# Substitutions in a nanobody against a PIN domain-containing protein

The target is a PIN domain-containing protein from Actinomycetes, and the binder is a nanobody; residues are numbered sequentially along each chain.

Target sequence: MGVTWLLDTHVLLWLLSDPGRLPETWRTRLADPGSTLVVSAASALEVATKERLGKLRVPGLVAGWDAHLRSAGMDPLSITSRHATVAGTLDWEHRDPFDRLLVAQAQCEAHTLLTVDRTILAYSDVATATW

Starting binder sequence: QVQLQESGGGLVQAGGSLRLSCAASGRIRLIYAMGWFRQAPGKEREFVAAIKVVGGDTKYVDSVKGRFTISRDNSKNTVYLEMNSLKPEDTAVYYCGAMVPSSSFSTDPSDYDYWGQGTQVTVSS

Modelled complex:
Amino acid sequence: MGVTWLLDTHVLLWLLSDPGRLPETWRTRLADPGSTLVVSAASALEVATKERLGKLRVPGLVAGWDAHLRSAGMDPLSITSRHATVAGTLDWEHRDPFDRLLVAQAQCEAHTLLTVDRTILAYSDVATATW
Amino acid sequence: QVQLQESGGGLVQAGGSLRLSCAASGRIRLIYAMGWFRQAPGKEREFVAAIKVVGGDTKYVDSVKGRFTISRDNSKNTVYLEMNSLKPEDTAVYYCGAMVPSSSFSTDPSDYDYWGQGTQVTVSS
Repeated sequence: MGVTWLLDTHVLLWLLSDPGRLPETWRTRLADPGSTLVVSAASALEVATKERLGKLRVPGLVAGWDAHLRSAGMDPLSITSRHATVAGTLDWEHRDPFDRLLVAQAQCEAHTLLTVDRTILAYSDVATATW
Repeated sequence: QVQLQESGGGLVQAGGSLRLSCAASGRIRLIYAMGWFRQAPGKEREFVAAIKVVGGDTKYVDSVKGRFTISRDNSKNTVYLEMNSLKPEDTAVYYCGAMVPSSSFSTDPSDYDYWGQGTQVTVSS
């Protein structure tokens, strides 16, 4: 039974444009078509926002977001009202709305959130994987 | 499995132009880069050009810089090689390769994971 990975935004960006940042074992695991890779609309918003603000440069990614996910075999995940209300009510002091949405979606959809963010990893009420 | 299909090869006079296409289909997963390689009779397969899928960074072998241009249509999962000012030395079977995520954007054929069947390009003098 394959595992469904919800990718945090940094892991997504590394996998698409700078995969040397991932250990070889994870590159192999994520490339295995038996796994499912899920990408939140929260990551689309985060990347598009950071690019507009000049904090991120990945030419063509925002403009062709859906095509890039499709060509990488990644499944887009929309943000629902349930995801948003869970994100807003998490018993968690962390204020970052993108992180709260990712955690909420991982809980709601029973996905494992792949992240290296120490703040997310410290939150015990969500399934995570890391290196 | 990813399937790669080259097209656009043929016979052309020196100084002429050709456009090669390589369409990726099948179970596409995490293709990091696509590239063109060529093999002339009696020679080893050599790197020609490569492009990253995300960001569009390119590399070229020196002998084709200024004459060949690699590009990609992400919506069609297709990479192209525009070959201008062709020389008899460009005569070869041209292969399309695809690379899964790795530690580097490589020009080494051994780092490419999927290959097409090749298309013949013949440049007459």

Every effect described here was worked out by comparing how a structure prediction model scored the interfaces, so the structures and outcomes alike are computed, not measured.

## 1. I28P

The first design replaced I28, in CDR1 of the binder, with proline. In the parent sequence, here the starting one, I28 made only slight contact with the target's S71, A72 and G73.

After I28P, the binder was predicted to hold on to the target more tightly than the parent sequence did, so P28 was carried forward. P28 still made only light contact, now reaching R70 as well. Next to it, the binder's R29 gained a backbone-to-backbone hydrogen bond with S71, while its side chain gave up hydrogen bonds to the backbone of L30 and D32 and its packing against A31. Proline is a rigid residue, so a steadier loop may explain the gain, though this is an inference.

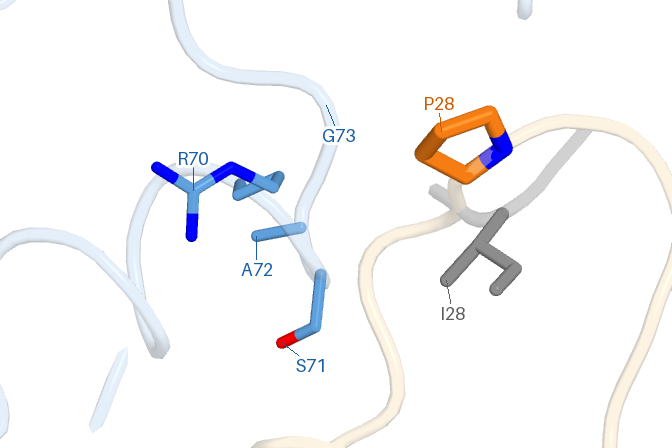
Close-up of I28P, with the old side chain in gray, the new one in orange and the target's R70, S71, A72 and G73 in blue. In every panel, a dashed line is a polar contact in that particular model; the text follows the consensus of the predictions, so the two can differ.

## 2. Y32K

This design changed Y32, also in CDR1, to lysine. The tyrosine had packed against the target's S17 and P19.

With Y32K in place, the parent sequence was predicted to be much the better binder of the target, and it was kept. The model could not place K32 with confidence, so no new contacts can be read. Lysine is charged and has no aromatic ring, which probably suits a surface containing P19 less well.

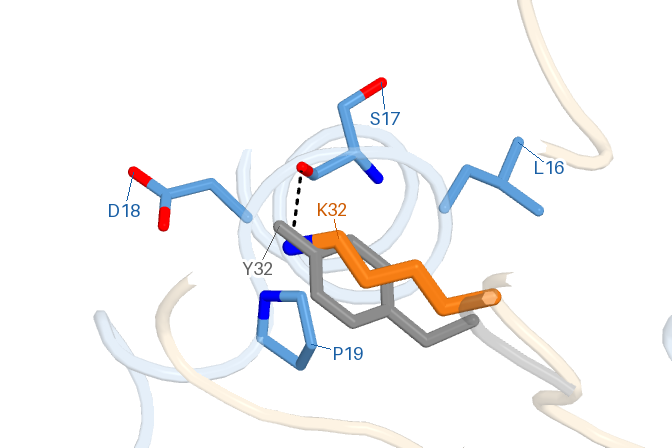
Close-up of Y32K near the target's L16, S17, D18 and P19.

## 3. S103Q

Here S103, in CDR3, became glutamine. The serine had sat at the edge of the interface, lightly touching the target's G20 and R27.

Predicted binding to the target, given S103Q, dropped sharply, and the parent sequence stayed as it was. Q103 made slight contact with P19 instead, and the backbone hydrogen bond between the binder's R29 and the target's S71 disappeared. Glutamine is larger than serine, and the extra bulk may have fitted poorly here.

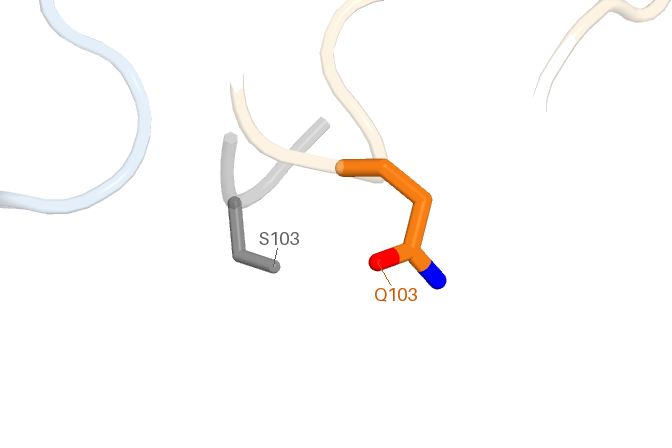
Close-up of S103Q, with the old binder laid onto the new pose and no target residue close enough to be drawn.

## 4. L30I and G55I

Two substitutions came together: L30I in CDR1 and G55I in CDR2. L30 had packed against the target's L15 and M74, while G55 had lightly touched V58 and P59.

In the L30I and G55I variant, the interaction with the target was predicted to be weakened, and neither change was carried forward. Contacts were nonetheless added: I30 kept L15 and M74 and gained A31 and L37, and I55 packed against L16 and S17. The binder's R29 lost its backbone hydrogen bond with S71. One possible cost is the bulk added at glycine's position, but the pair cannot be separated.

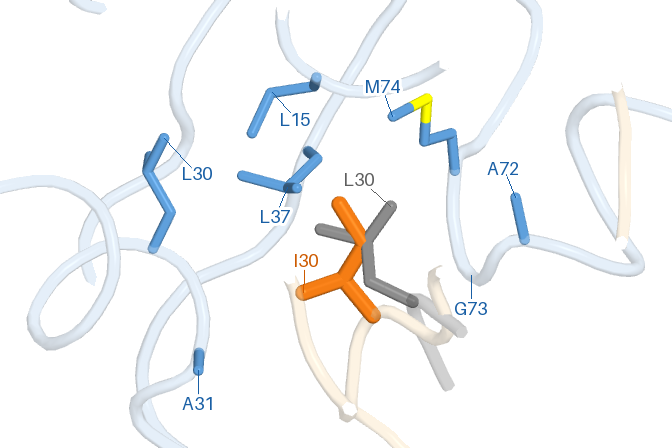
Close-up of L30I near the target's L15, L30, A31, L37, A72, G73 and M74.

## 5. R27S and P101R

This design combined R27S in CDR1 with P101R in CDR3. The binder's R27 had only grazed the target's P33, whereas P101 had packed against L15 and P19.

On this prediction, R27S and P101R together made binding weaker, and the parent sequence was retained. S27 had no steady contact with the target. R101 formed a hydrogen bond through its own backbone to the target's R27, but the packing on L15 and P19 was gone. Exchanging a nonpolar side chain for a charged one beside those nonpolar residues may have hurt, though the effect of R27S was not isolated.

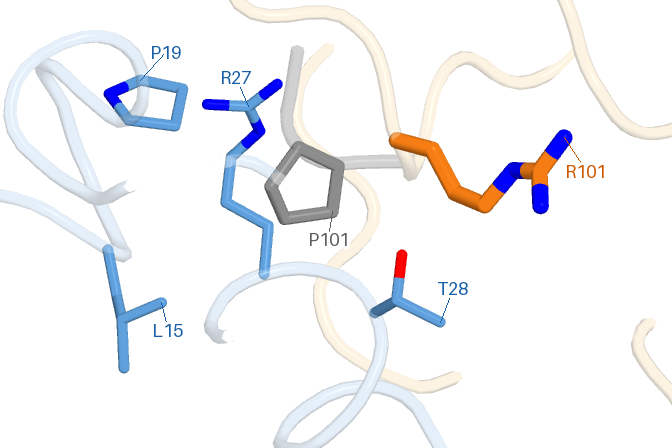
Close-up of P101R near the target's L15, P19, R27 and T28.

## 6. G55L and P101A

G55L in CDR2 was paired with P101A in CDR3. As before, G55 had lightly touched the target's V58 and P59, and P101 had packed against L15 and P19.

What G55L and P101A produced, where the target is concerned, was much weaker predicted binding, and both were dropped. L55 packed against S17. A101 packed against the target's R27 and formed a backbone hydrogen bond to it, but no longer covered L15 or P19. The binder's V54 also lost its packing on L61. Alanine's smaller nonpolar surface may be part of the reason; the two changes cannot be told apart.

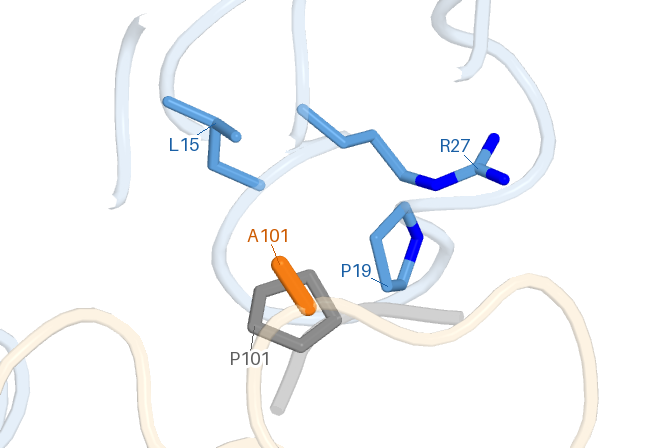
Close-up of P101A near the target's L15, P19 and R27.

## 7. K52P

The next design put proline in place of K52, in CDR2. The lysine had made slight contact with the target's S17.

After K52P, the binder was predicted to hold on to the target far more loosely than the parent sequence did, so K52 stayed. P52 made no steady contact. In CDR1, L30 exchanged its packing on L15 for packing on the target's L30 and L37, and R29 lost its backbone hydrogen bond with S71. Proline lacks lysine's charge and reach, but the loss of one slight contact does not explain so large a drop.

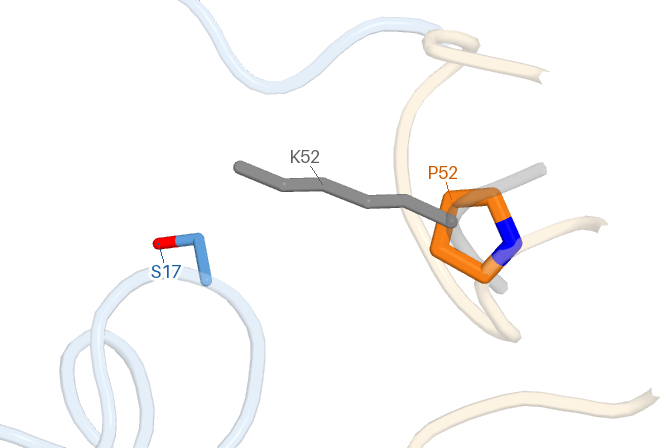
Close-up of K52P near the target's S17.

## 8. G55D

G55 was now changed alone, to aspartate. The glycine's light contacts were with the target's V58 and P59.

Given G55D, the parent sequence was predicted to be the better binder of the target by a wide margin, and it was kept. D55 lightly touched only P59. Elsewhere, the binder's L30 gained packing on L37. A charged side chain where glycine had none probably sits badly beside nonpolar V58 and P59.

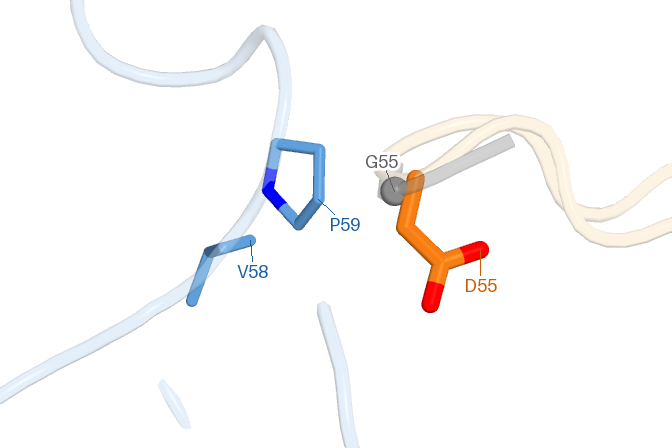
Close-up of G55D near the target's V58 and P59.

## 9. R27A and P28I

This design joined R27A to P28I, the second of which restored the starting residue; both lie in CDR1. The binder's R27 had lightly touched the target's P33, and P28 had lightly touched R70, S71, A72 and G73.

Predicted binding to the target, given R27A and P28I, dropped, and the parent sequence was unchanged. A27 had no steady contact, and I28 no longer reached R70. R29 regained side-chain hydrogen bonds to the backbone of L30 and S35, but lost its backbone hydrogen bond with S71. The result is consistent with the benefit seen from P28, although R27A may have contributed.

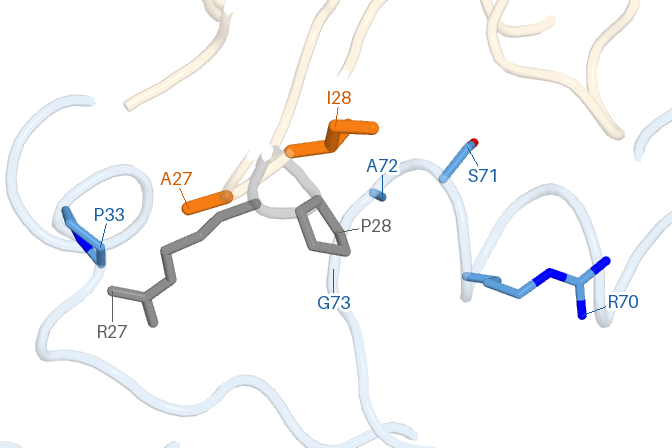
Close-up of R27A and P28I near the target's P33, R70, S71, A72 and G73.

## 10. L30F

Here the binder's L30 became phenylalanine. The leucine had packed against the target's L15 and M74.

In the L30F variant, the interaction with the target was predicted to be greatly weakened, so L30 remained. F30 kept L15 and packed on A72, but lost M74. The backbone hydrogen bond between R29 and S71 went too, as did P101's packing on L15. The larger aromatic ring may have been too bulky for this spot.

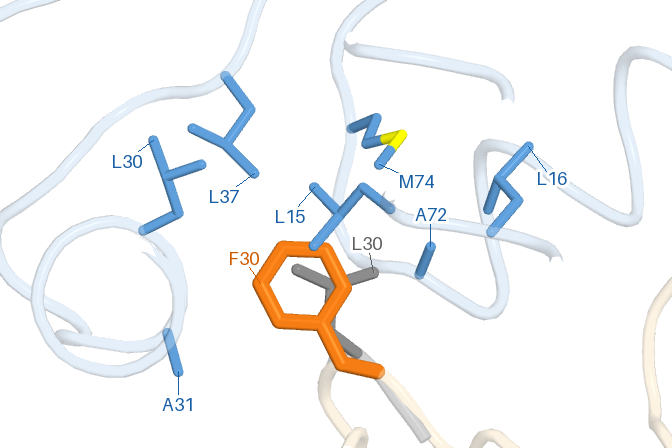
Close-up of L30F near the target's L15, L16, L30, A31, L37, A72 and M74.

## 11. G55N

G55 in CDR2 was replaced by asparagine, a polar residue without charge. The glycine still made its light contacts with V58 and P59.

On this prediction, G55N made binding much weaker, and the glycine was retained. The model gave no reliable placement for N55. Asparagine has no net charge, so charge alone is unlikely to account for the trouble at this position; the added size and polarity may matter.

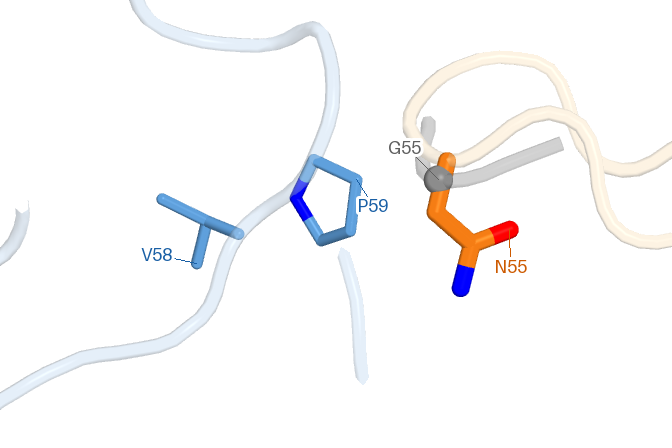
Close-up of G55N near the target's V58 and P59.

## 12. G55H

The same glycine, with the same light contacts to V58 and P59, was changed to histidine.

What G55H produced, where the target is concerned, was much weaker predicted binding, and the parent sequence stood. H55 could not be positioned reliably either. Histidine brings an aromatic ring, but also far more bulk than glycine, which may be what this position tolerates poorly.

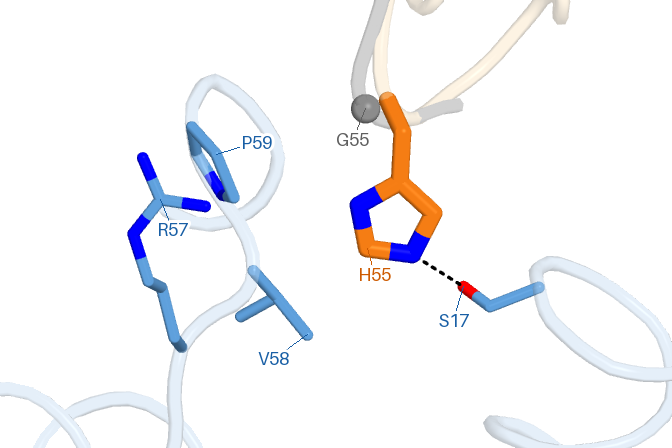
Close-up of G55H near the target's S17, R57, V58 and P59.

## 13. V100L

This design changed V100, in CDR3, to leucine. The valine had no steady contact with the target.

After V100L, the binder was predicted to hold on to the target more tightly than the parent sequence did, and L100 was carried forward. L100 had no steady contact either, so the interface does not explain the gain. Leucine is slightly larger and equally nonpolar, and any benefit may be indirect.

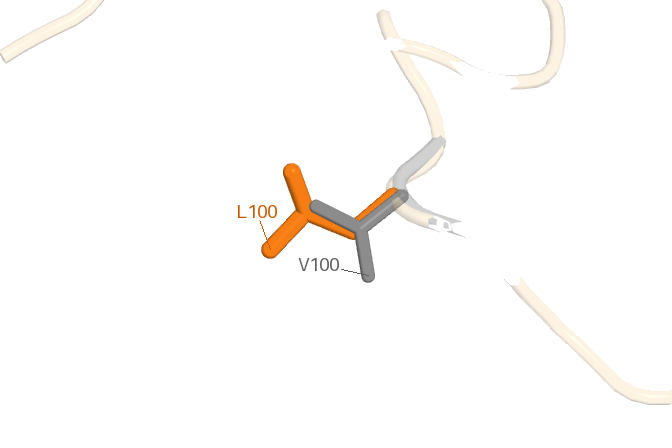
Close-up of V100L, with no target residue close enough to be drawn.

## 14. L30I and I31F

Two neighbors in CDR1 changed together: L30I and I31F. In the current parent sequence, L30 packed against the target's L15 and A72, while I31 had no steady contact.

With L30I and I31F in place, the parent sequence was predicted to be outperformed as a binder of the target, so both were carried forward. I30 kept L15 and A72 and added M74, while F31 still touched nothing steadily. P28 now packed against G73. The extra nonpolar contact may have helped, but the two contributions cannot be separated.

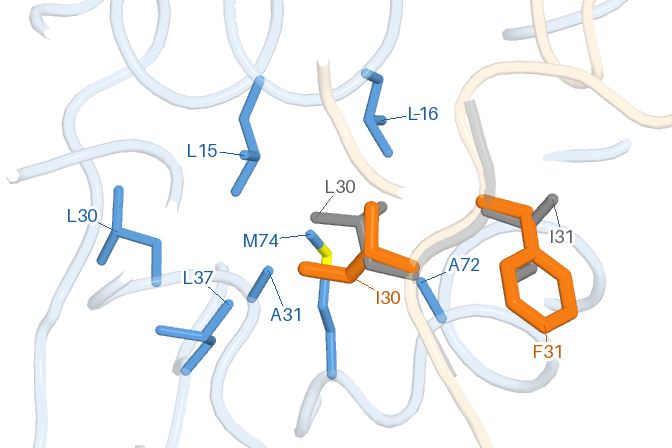
Close-up of L30I and I31F near the target's L15, L16, L30, A31, L37, A72 and M74.

## 15. S102H

S102, in CDR3, became histidine. The serine had lightly touched the target's P19, G20 and R27.

Predicted binding to the target, given S102H, stayed about level, and the parent sequence kept its serine. H102 lightly touched the same three residues. The unchanged contacts fit the unchanged outcome, suggesting that this edge position has room for a larger side chain.

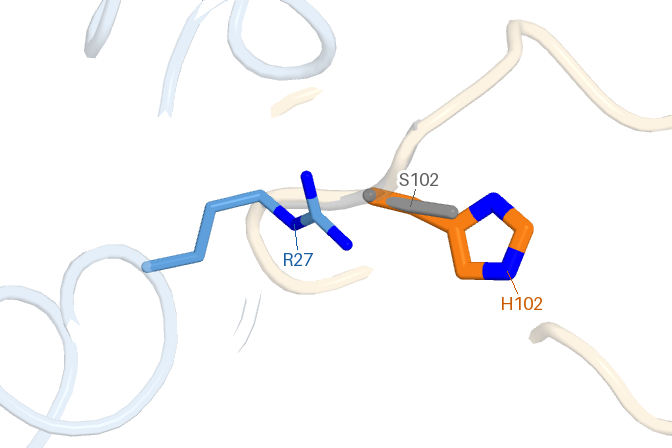
Close-up of S102H near the target's R27.

## 16. Y32G

Y32 was tested again, this time as glycine. In the current parent sequence the tyrosine packed against the target's P19.

In the Y32G variant, the interaction with the target was predicted to be greatly weakened, and Y32 stayed. The model offered no dependable placement for G32. Glycine has no side chain to replace the tyrosine's ring, which probably accounts for much of the loss.

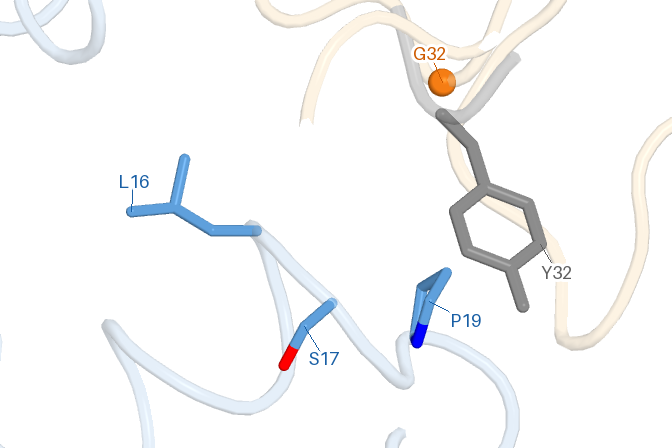
Close-up of Y32G near the target's L16, S17 and P19.

## 17. R29Y and P101L

This design combined R29Y in CDR1 with P101L in CDR3. The side chain of R29 had hydrogen-bonded to the backbone of the target's A31 and packed on P33, and its backbone had bonded with that of S71. P101 had packed against L15, P19 and A31.

On this prediction, R29Y and P101L together made binding much weaker, and neither was kept. Neither new residue could be placed with confidence. Tyrosine lacks arginine's positive charge, which may matter, but the share of each substitution is unknown.

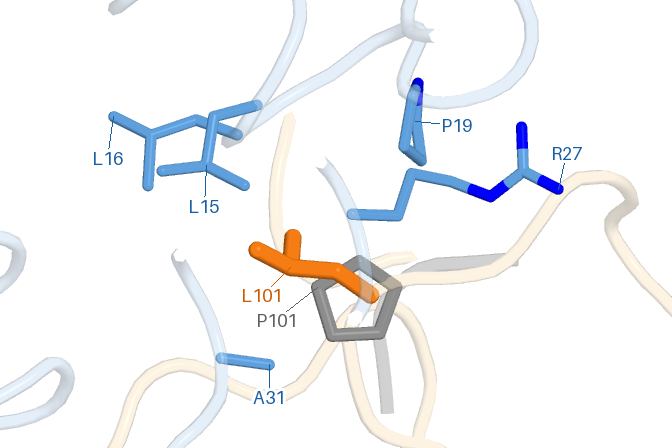
Close-up of P101L laid onto the earlier design's pose, near the target's L15, L16, P19, R27 and A31.

## 18. Y32L

Y32 was changed to leucine, which is nonpolar but not aromatic. The tyrosine had packed against P19.

What Y32L produced, where the target is concerned, was weaker predicted binding, and the parent sequence was retained. L32 packed against both S17 and P19, and the side chain of K52 gained a hydrogen bond to the backbone of S17, while P101 lost its packing on A31. Since leucine kept the contact with P19, the missing aromatic ring is a plausible reason for the loss.

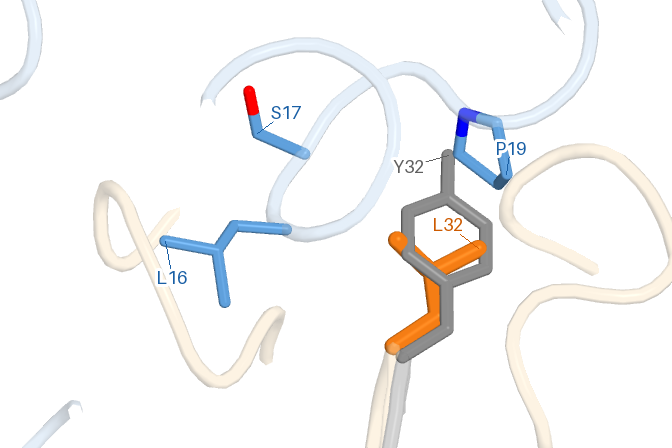
Close-up of Y32L near the target's L16, S17 and P19.

## The final sequence

The best design overall was the one that joined L30I and I31F to the earlier I28P and V100L. It was predicted to bind far better than the starting sequence.

Final binder sequence: QVQLQESGGGLVQAGGSLRLSCAASGRPRIFYAMGWFRQAPGKEREFVAAIKVVGGDTKYVDSVKGRFTISRDNSKNTVYLEMNSLKPEDTAVYYCGAMLPSSSFSTDPSDYDYWGQGTQVTVSS

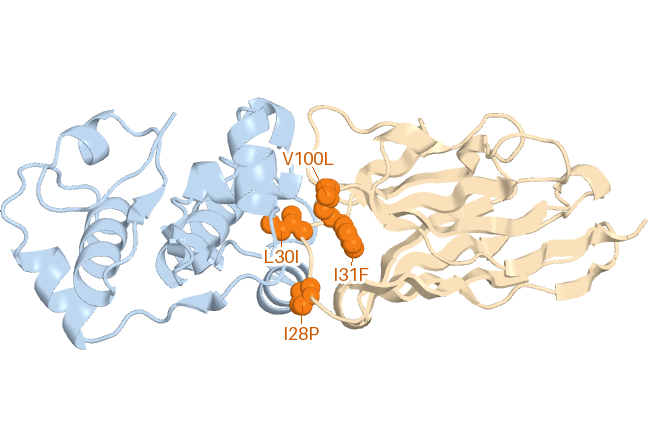
The whole final complex, with the target in pale blue, the binder in pale orange and the side chains that differ from the start as orange spheres.

## What this target favors in a binder

The predictions favor a CDR1 that lies against the target's L15, S71, A72, G73 and M74. Proline suits position 28. Position 30 calls for a nonpolar side chain of moderate size: isoleucine did well alongside F31, whereas phenylalanine was much worse. Position 32 favors tyrosine, since lysine, glycine and leucine all lost ground. Arginine at 29 makes several contacts and looks worth keeping, though it was replaced only once, and in company.

In CDR2, glycine is favored at 55. Aspartate, asparagine and histidine each failed there alone, and the isoleucine and leucine designs, which carried a second change, also fell short. K52 is better not replaced by proline. V54 was never varied, but it packs against L16, S17, L61 and H68 in the final model.

In CDR3, P101 covers L15, P19 and A31. All three designs that replaced it were predicted to be weaker, but each carried another change, so the case for proline is suggestive only. Position 102 tolerated histidine, while glutamine at 103 was costly. Leucine at 100 helped without touching the target, a reminder that contacts do not explain every gain.

What the predictions advise against, then, is bulk at 55, charge at 32 or 55, and the loss of the aromatic ring at 32.